# An antibody Fv against 7,8-dihydroneopterin aldolase

Target, 7,8-dihydroneopterin aldolase from Lactobacillaceae: MKIKLNDMQFHSYIGFYPAEREVGQDITVNLTLTLPDRPLETYLSDDLTQTVNYGDVYDLVTAMATAKNEIKLIETLAAQMIQAIHQQFPNEIEQINVRIKKHNLPINGILDSAEIELVG

Starting antibody: VH: QVQLVQSGAEVKKPGSSVKVSCKASGGTDNNYFLSWVRQAPGQGLEWMGGIYPVVGVANYAQKFQGRVTITADESTSTAYMELSSLRSEDTAVYYCARRARGSSGGYMDVWGKGTTVTVSS VL: QSVLTQPPSVSAAPGQKVTISCSGSSSYFGGFGVSWYQQLPGTAPKLLIYDDNKRPSGIPDRFSGSKSGTSATLGITGLQTGDEADYYCGTKDLGNAIGTVFGGGTKLTVL

The two are predicted to dock like this:
């Protein structure tokens, strides 16, 4: 089973430059959680203990994305999110796919965003 | 049953710092969000911030950003809240409270008994 | 001002019913569960109600909760003198989703 948290929008204090980290910027996070395969009957009981609570995952991602901790790279934030989610939900998740979009780019180019994707 | 045991009352001068501890006892892990909530005399409850002790990530209310530091020591099951540049209006009871998992409203199911901090000259 | 509004006080006689209201915007109450806390004089808050209407183990069924639109309500039946306390509503903060906002509190007097 997969749980997807799509288009989570945060004001994040991440960036390579100190002024960028002070002001902050908007990022978009997409998360896919791959859970262990289970029989379809597992989910017929309408029981939250049989799945990962995506509200709890959303709250952890919010804390990670909005923390003021001098992180420079969105790759670092993505890696930390994967690690934190595995630590907080031990033995519940087989694989985590994180995609982070940065919309405000310090480059001379015509594009909407840069996105990184990390799997762990 | 999890219990949250807080450090004793403190009297501080303006401009100093205070560090309050909160130890979880009777629990088996730190897989929850631990909040700090204060209450000035005759006033309501005010959320200050919190931490995921296992992960070590802290988050702060905007009002306290830059003055409060929340940390955790997983090996002792103890969290700490340090408030700097104390003012008389920081006189309050400081509670730690565990946020329950699996909640749509982020409610706090276990509370410490509170630590009284008095700021006077 | 608090984003959650409670009456500053309510009173009723022993054995009677009382309700305590908590008003919030549809943004708060449409997406988040409401919790209620009892604070007896000189003590820490204690959870009475979570997720609008659920009671934790050990809370008697004379305490009830409901939510409709922009209002949440704590109901207390069979009032006892030991119910004299401050009561707070709480929910998630819109501006900081890991944070909590509380109502200003309601002092219950049992006459």
């Amino acid at each position: 089973m997969k749980i997807k948290l799509n288009d989570m929008q945060f004001h994040s204090y991440i960036g390579f430059y100190p002024a960028e980290r002070e002001v902050g910027q908007d990022i978009t996070v997409n998360l896919t959680l791959t859970l262990p395969d289970r029989p379809l009957e597992t989910y017929l009981s309408d029981d939250l203990t049989q799945t990962v609570n995506y509200g709890d995952v959303y709250d952890l991602v919010t804390a990670m994305a909005t923390a003021k901790n001098e992180i420079k790279l969105i790759e670092t934030l993505a890696a930390q999110m994967i690690q934190a989610i595995h630590q907080q939900f031990p033995n519940e998740i087989e694989q985590i796919n994180v995609r982070i979009k940065k919309h405000n780019l310090p480059i001379n180019g015509i594009l909407d965003s840069a996105e990184i994707e990390l799997v762990g | 049953q999890v219990q949250l045991v807080q450090s004793g009352a403190e009297v501080k001068k303006p401009g100093s710092s205070v560090k309050v501890s909160c130890k979880a006892s009777g629990g088996t892990d730190n897989n929850y969000f631990l909040s700090w909530v204060r209450q000035a005399p005759g006033q309501g409850l005010e959320w200050m911030g919190g931490i995921y002790p296992v992960v070590g990530v802290a988050n702060y209310a905007q009002k306290f950003q830059g003055r409060v530091t929340i940390t955790a020591d997983e090996s002792t099951s103890t969290a700490y809240m340090e408030l700097s540049s104390l003012r008389s209006e920081d006189t309050a009871v400081y509670y730690c409270a565990r946020r329950a998992r699996g909640s749509s409203g982020g409610y706090m199911d276990v509370w410490g008994k509170g630590t009284t901090v008095t700021v006077s000259s | 001002q608090s984003v959650l509004t409670q009456p500053p006080s309510v009173s009723a006689a022993p054995g009677q019913k009382v309700t305590i209201s908590c008003s919030g915007s549809s943004s708060y109450f449409g997406g988040f569960g409401v919790s209620w806390y009892q604070q007896l004089p000189g003590t820490a808050p204690k959870l009475l109600i979570y997720d609008d209407n659920k009671r934790p183990s050990g809370i008697p069924d004379r305490f009830s909760g409901s939510k409709s639109g922009t209002s949440a309500t704590l109901g207390i039946t069979g009032l006892q003198t030991g119910d004299e306390a401050d009561y707070y509503c709480g929910t998630k903060d819109l501006g900081n989703a890991i944070g909590t906002v509380f109502g200003g509190g309601t002092k219950l007097t049992v006459l």

The site is largely helical, combining acidic Asp56 and Asp59 with a nonpolar patch of Leu60, Ala63, Met64 and Ala84, bordered by Gln87 and Gln88. Antibody residues are marked HC (heavy chain) or LC (light chain) and numbered sequentially along each chain; unmarked residues belong to the target.

All structures and outcomes here are computed predictions, and none comes from an assay. Each trial makes substitutions in the parent sequence, the best design up to that point, and is judged against it.

## CDR-H2 and CDR-L3 along the helices

What follows from combining HC V54S with LC I98Y? HC Val54 rests against Gln87, and LC Ile98 against Asp59. Predicted affinity decreases sharply, and no reliable binding geometry emerges. Serine may offer too little nonpolar surface, or tyrosine too much bulk, but the pair cannot be separated.

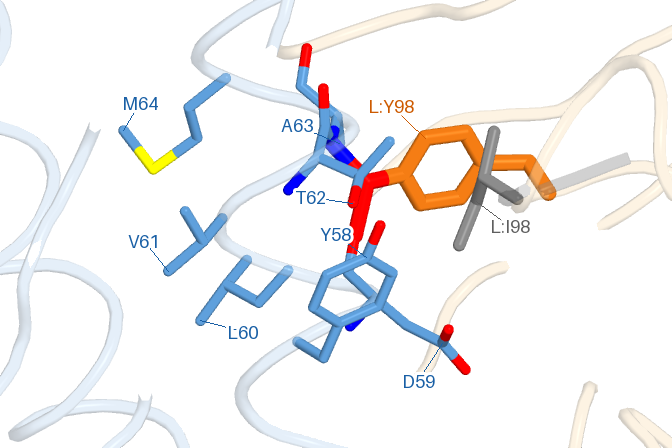
LC I98Y near target Asp59, Thr62 and Ala63, with the old side chain gray, the new one orange and target residues blue. In every panel, a dashed line is a polar contact in that particular model; the text counts only contacts that most of the models share.

How does the complex respond to HC Y52N and HC N59I? HC Tyr52 touches Leu60, Ala63 and Gln88 and hydrogen-bonds to the Leu60 backbone, while HC Asn59 hydrogen-bonds to Thr66. The modelled interaction gets much weaker, leaving the antibody's placement uncertain. Losing the ring's broad surface, the amide's hydrogen bond, or both could be responsible.

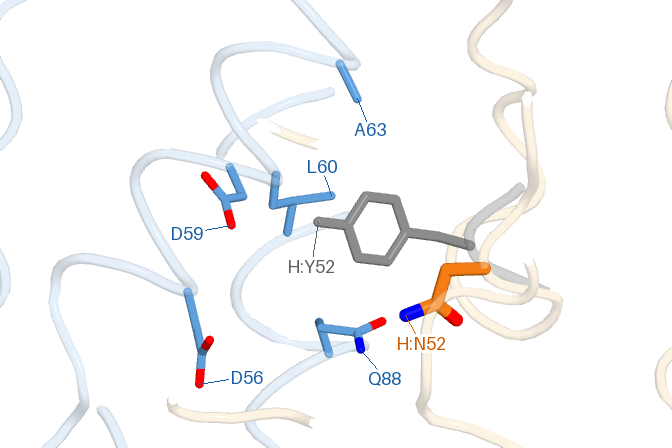
HC Y52N, overlaid on the parent's pose, near target Leu60, Ala63 and Gln88.

What does HC V55D do where valine meets Ala84? It is predicted to destabilize the complex severely, and no trustworthy arrangement is found. A carboxylate pressed against a nonpolar patch gives up water without gaining a partner, which probably explains the loss.

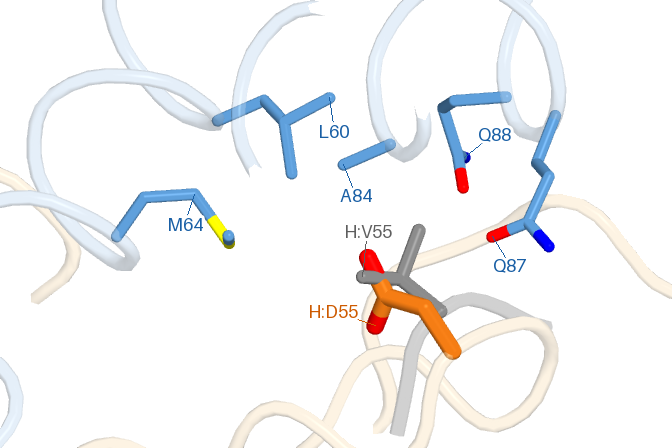
HC V55D, overlaid on the parent's pose, near target Leu60, Met64 and Ala84.

## CDR-H3 at Asp56 and CDR-H2 at Ala63

HC Gly102 hydrogen-bonds to Asp56 through its backbone, so what happens when HC G102L adds a side chain? The variant underperforms in silico. The bond survives, leucine reaches Asn53, and LC Ala97 gains contact with Tyr58. These contacts do not explain the decline, though leucine may be poorly suited to such polar surroundings.

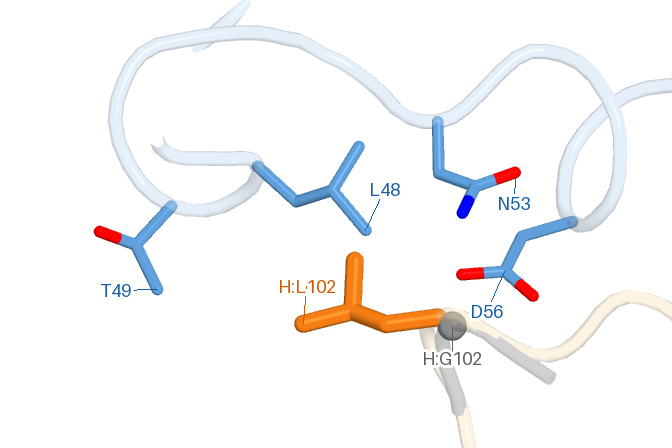
HC G102L beside target Asn53 and Asp56.

What comes of pairing HC V57W with HC G102S? The valine lies against Ala63 and Met64, and the glycine holds Asp56. Predicted affinity decreases steeply, with no dependable model of the complex. Tryptophan may be too large for the valine's place against the helix, although serine could also contribute.

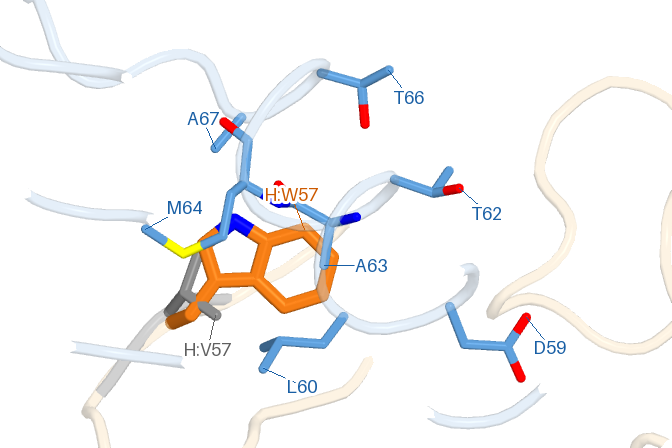
HC V57W, overlaid on the parent's pose, near target Ala63 and Met64.

How does HC G102R fare at the same glycine beside Asp56? Predicted affinity is essentially unchanged, and the parent sequence stays. Arginine retains the backbone bond, forms a salt bridge with Glu92, and hydrogen-bonds to the backbones of Leu48 and Thr51. A long side chain evidently fits, and its polar contacts may just repay the cost of replacing glycine.

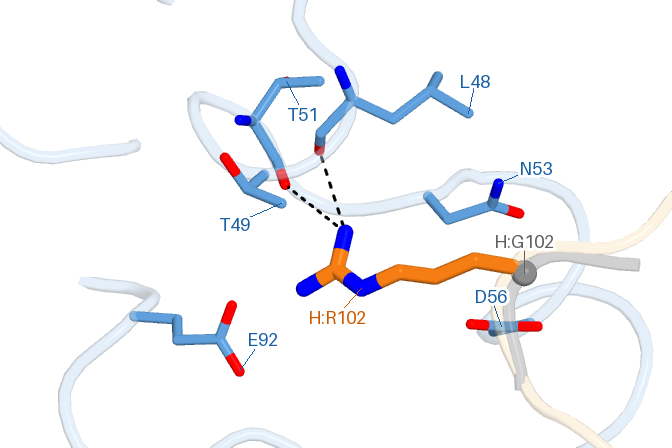
HC G102R among target Leu48, Thr51, Asp56 and Glu92.

## The surface around Leu60

What is the effect of HC Y52F, which removes the hydroxyl from the tyrosine bonded to the Leu60 backbone? The modelled interaction holds about level, and the substitution is not kept. Phenylalanine contacts Asp59, Leu60 and Ala63. The hydrogen bond to Leu60 disappears, as does that of HC Asn31 to Gln88, suggesting that the ring matters more than its hydroxyl.

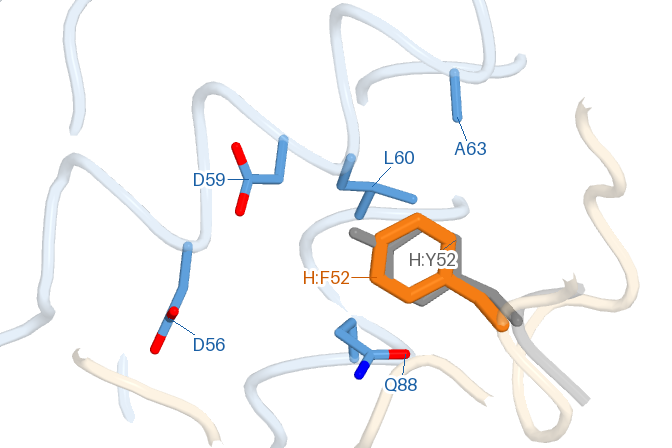
HC Y52F beside target Asp59, Leu60 and Ala63.

And what of HC Y52W together with HC A58M? The tyrosine spans Leu60, Ala63 and Gln88, whereas HC Ala58 only grazes Ala67. The pair is predicted to destabilize the complex. Tryptophan still covers Leu60 and Ala63, and methionine makes a backbone-to-backbone hydrogen bond with Lys68. However, HC Val54 leaves Gln87, and HC Val55 moves from Ala84 to Leu60 and Met64. Either larger residue may be displacing the loop.

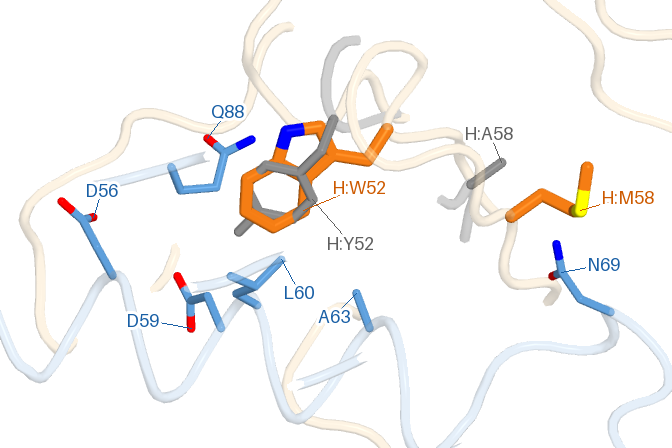
HC Y52W and HC A58M, with target Leu60, Ala63, Asn69 and Gln88.

How do HC Y32F and HC V57E act together? HC Tyr32 has only a glancing contact with Gln88, while HC Val57 covers Ala63 and Met64. The modelled interaction gets weaker. Phenylalanine finds no lasting partner, glutamate contacts Asn69 instead, and HC Tyr52 loses its bond to Leu60. Exchanging nonpolar cover for a charge seems the likelier cause, though neither substitution is tested alone.

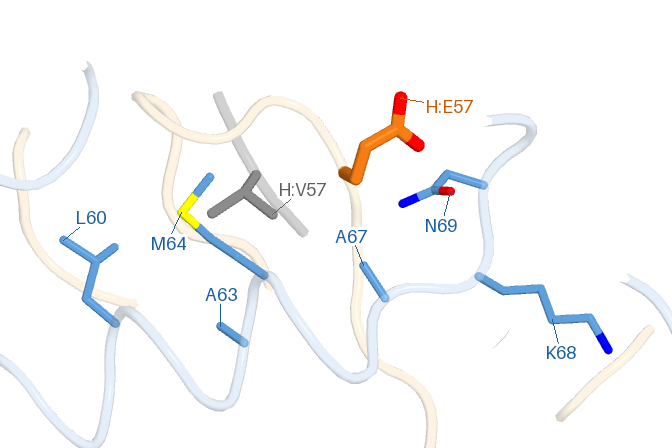
HC V57E near target Ala63, Met64 and Asn69.

What changes when HC Y52L puts an aliphatic side chain in place of the ring over Leu60, Ala63 and Gln88? Predicted affinity decreases. Leucine touches Leu60 and Met64, and HC Phe33 picks up Asp59, Leu60 and Ala63. Since phenylalanine also lacks the hydroxyl yet is tolerated, the missing flat ring is the probable reason.

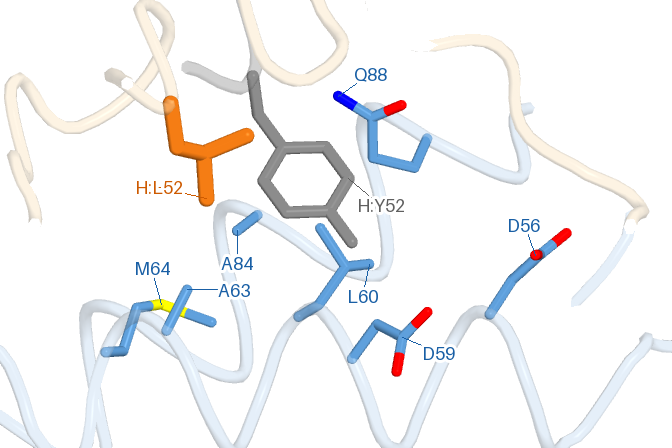
HC Y52L near target Leu60, Ala63 and Met64.

## The heavy-chain loops from Asp56 to Gln88

What results from HC Y52P with HC R101K? Besides the tyrosine on Leu60, this replaces an arginine that forms salt bridges with Asp56 and Glu92 and leans on Phe89. The design underperforms by a wide margin in silico and yields no credible binding mode. Proline removes the ring and restricts the backbone, while lysine keeps the charge but offers fewer hydrogen-bond donors. Either could be to blame.

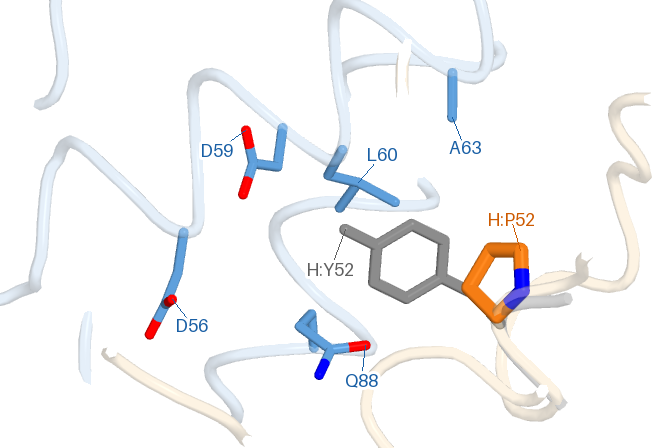
HC Y52P near target Leu60, Ala63 and Gln88.

How does HC G102T compare with the glycine whose backbone binds Asp56? Threonine is predicted to destabilize the complex. The bond persists and LC Ile98 gains Thr62 and Ala63, but HC Arg101 loses Phe89. That loss also occurs in neutral trials, so it is a poor explanation. Threonine may instead constrain the loop without arginine's compensating contacts.

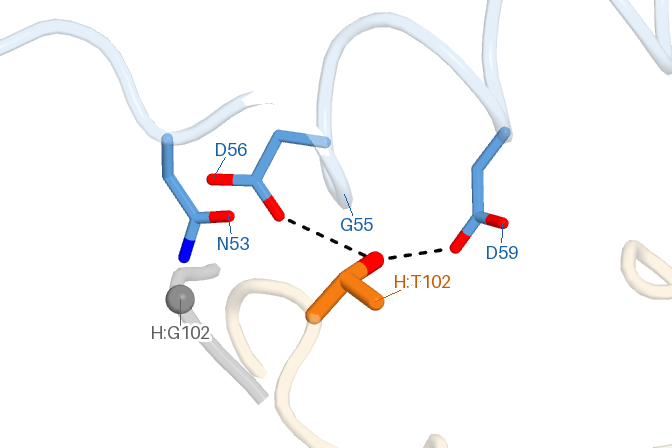
HC G102T near target Asn53 and Asp56.

What does HC G56D do at a glycine with no persistent target contact? Predicted affinity stays about the same, and the parent sequence is retained. The aspartate also has no steady partner, although neighboring contacts shuffle. Unlike aspartate at HC position 55, it probably remains in water, where a charge costs little.

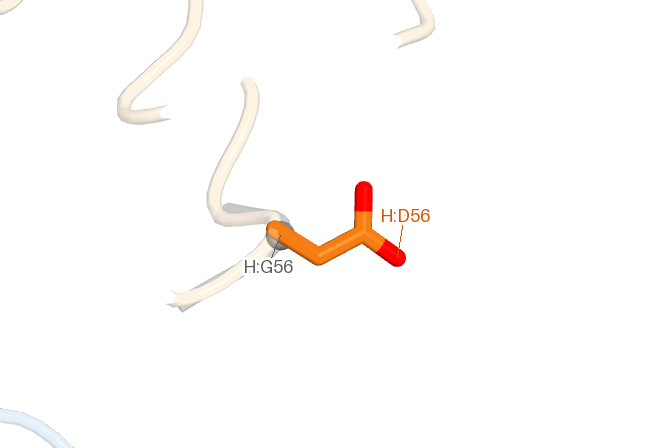
HC G56D, with no target residue near enough to be drawn.

HC Asn31 hydrogen-bonds to Gln88 through its backbone; what follows from HC N31R? Predicted affinity increases, and this variant becomes the parent sequence. Arginine preserves the bond and lies along Gln88 and Pro90, while HC Asn59 gains Ala63 and HC Arg101 loses Phe89. No salt bridge appears, so the benefit probably comes from the surface the longer side chain covers.

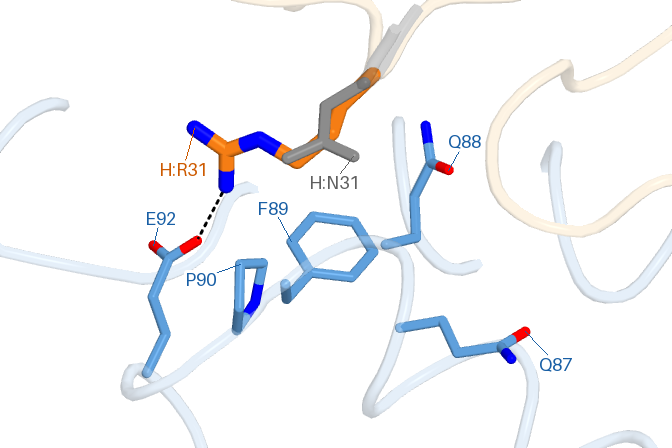
HC N31R beside target Gln88 and Pro90.

## The helix face from Asp56 to Ala63

With HC Arg31 in place, what do LC A97P and LC I98L bring? The alanine just brushes Thr62, and the isoleucine sits against Asp59. The pair outperforms the parent sequence in silico, and both are carried forward. Proline contacts Tyr58 and Thr62, and leucine spreads across Asp59, Thr62 and Ala63. HC Arg101 regains Phe89, while HC Asn59 gives up Ala63 and its bond to Thr66. A closer fit to the helix, perhaps with a stiffer loop, plausibly explains the gain, which belongs to the pair.

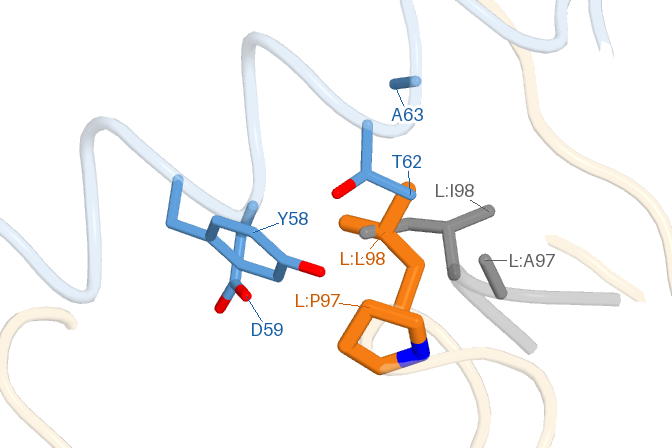
LC A97P and LC I98L beside target Tyr58, Asp59, Thr62 and Ala63.

What happens when HC Y52I and HC G102A replace the ring on Leu60 and the glycine bonded to Asp56? The modelled interaction gets far weaker. Isoleucine reaches only Leu60, and alanine scarcely meets Asp56. LC Pro97 also slips from Tyr58 toward Ala63, and LC Leu98 loses Asp59. Disturbing both positions seems to shift the wider interface, though their shares are unknown.

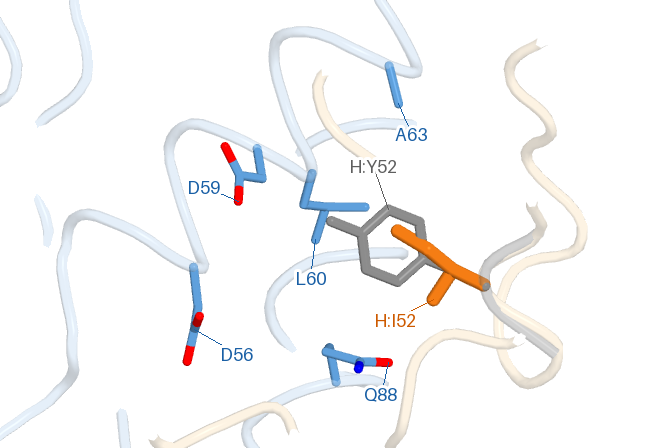
HC Y52I near target Leu60, Ala63 and Gln88.

## What this target favors

The best design carries HC N31R, LC A97P and LC I98L. Its predicted affinity is far above that of the starting antibody, and its interface is modelled with confidence.

Final sequence: VH: QVQLVQSGAEVKKPGSSVKVSCKASGGTDNRYFLSWVRQAPGQGLEWMGGIYPVVGVANYAQKFQGRVTITADESTSTAYMELSSLRSEDTAVYYCARRARGSSGGYMDVWGKGTTVTVSS VL: QSVLTQPPSVSAAPGQKVTISCSGSSSYFGGFGVSWYQQLPGTAPKLLIYDDNKRPSGIPDRFSGSKSGTSATLGITGLQTGDEADYYCGTKDLGNPLGTVFGGGTKLTVL

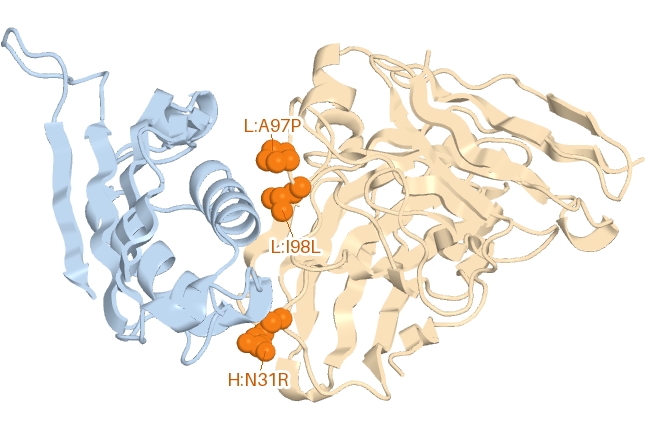
The whole final complex, with the target pale blue, the antibody pale orange and the substituted side chains as orange spheres.

The predictions favor a tyrosine or phenylalanine ring at HC position 52 over Leu60 and Ala63, accompanied by compact nonpolar residues such as HC Val54, Val55 and Val57. Positive partners face the acids: HC Arg99 and LC Lys92 at Asp59, and HC Arg101 at Asp56, though none is varied alone. Glycine suffices at HC position 102, where arginine is also tolerated. The predicted gains come from covering more surface at the edges, with HC Arg31 along Gln88 and Pro90, and LC Pro97 and Leu98 along the helix from Tyr58 to Ala63.

The predictions disfavor acidic side chains against the nonpolar patch, loss of the ring at HC position 52, and leucine or threonine at HC position 102. Tryptophan in CDR-H2 also looks unpromising, although it appears only alongside other substitutions.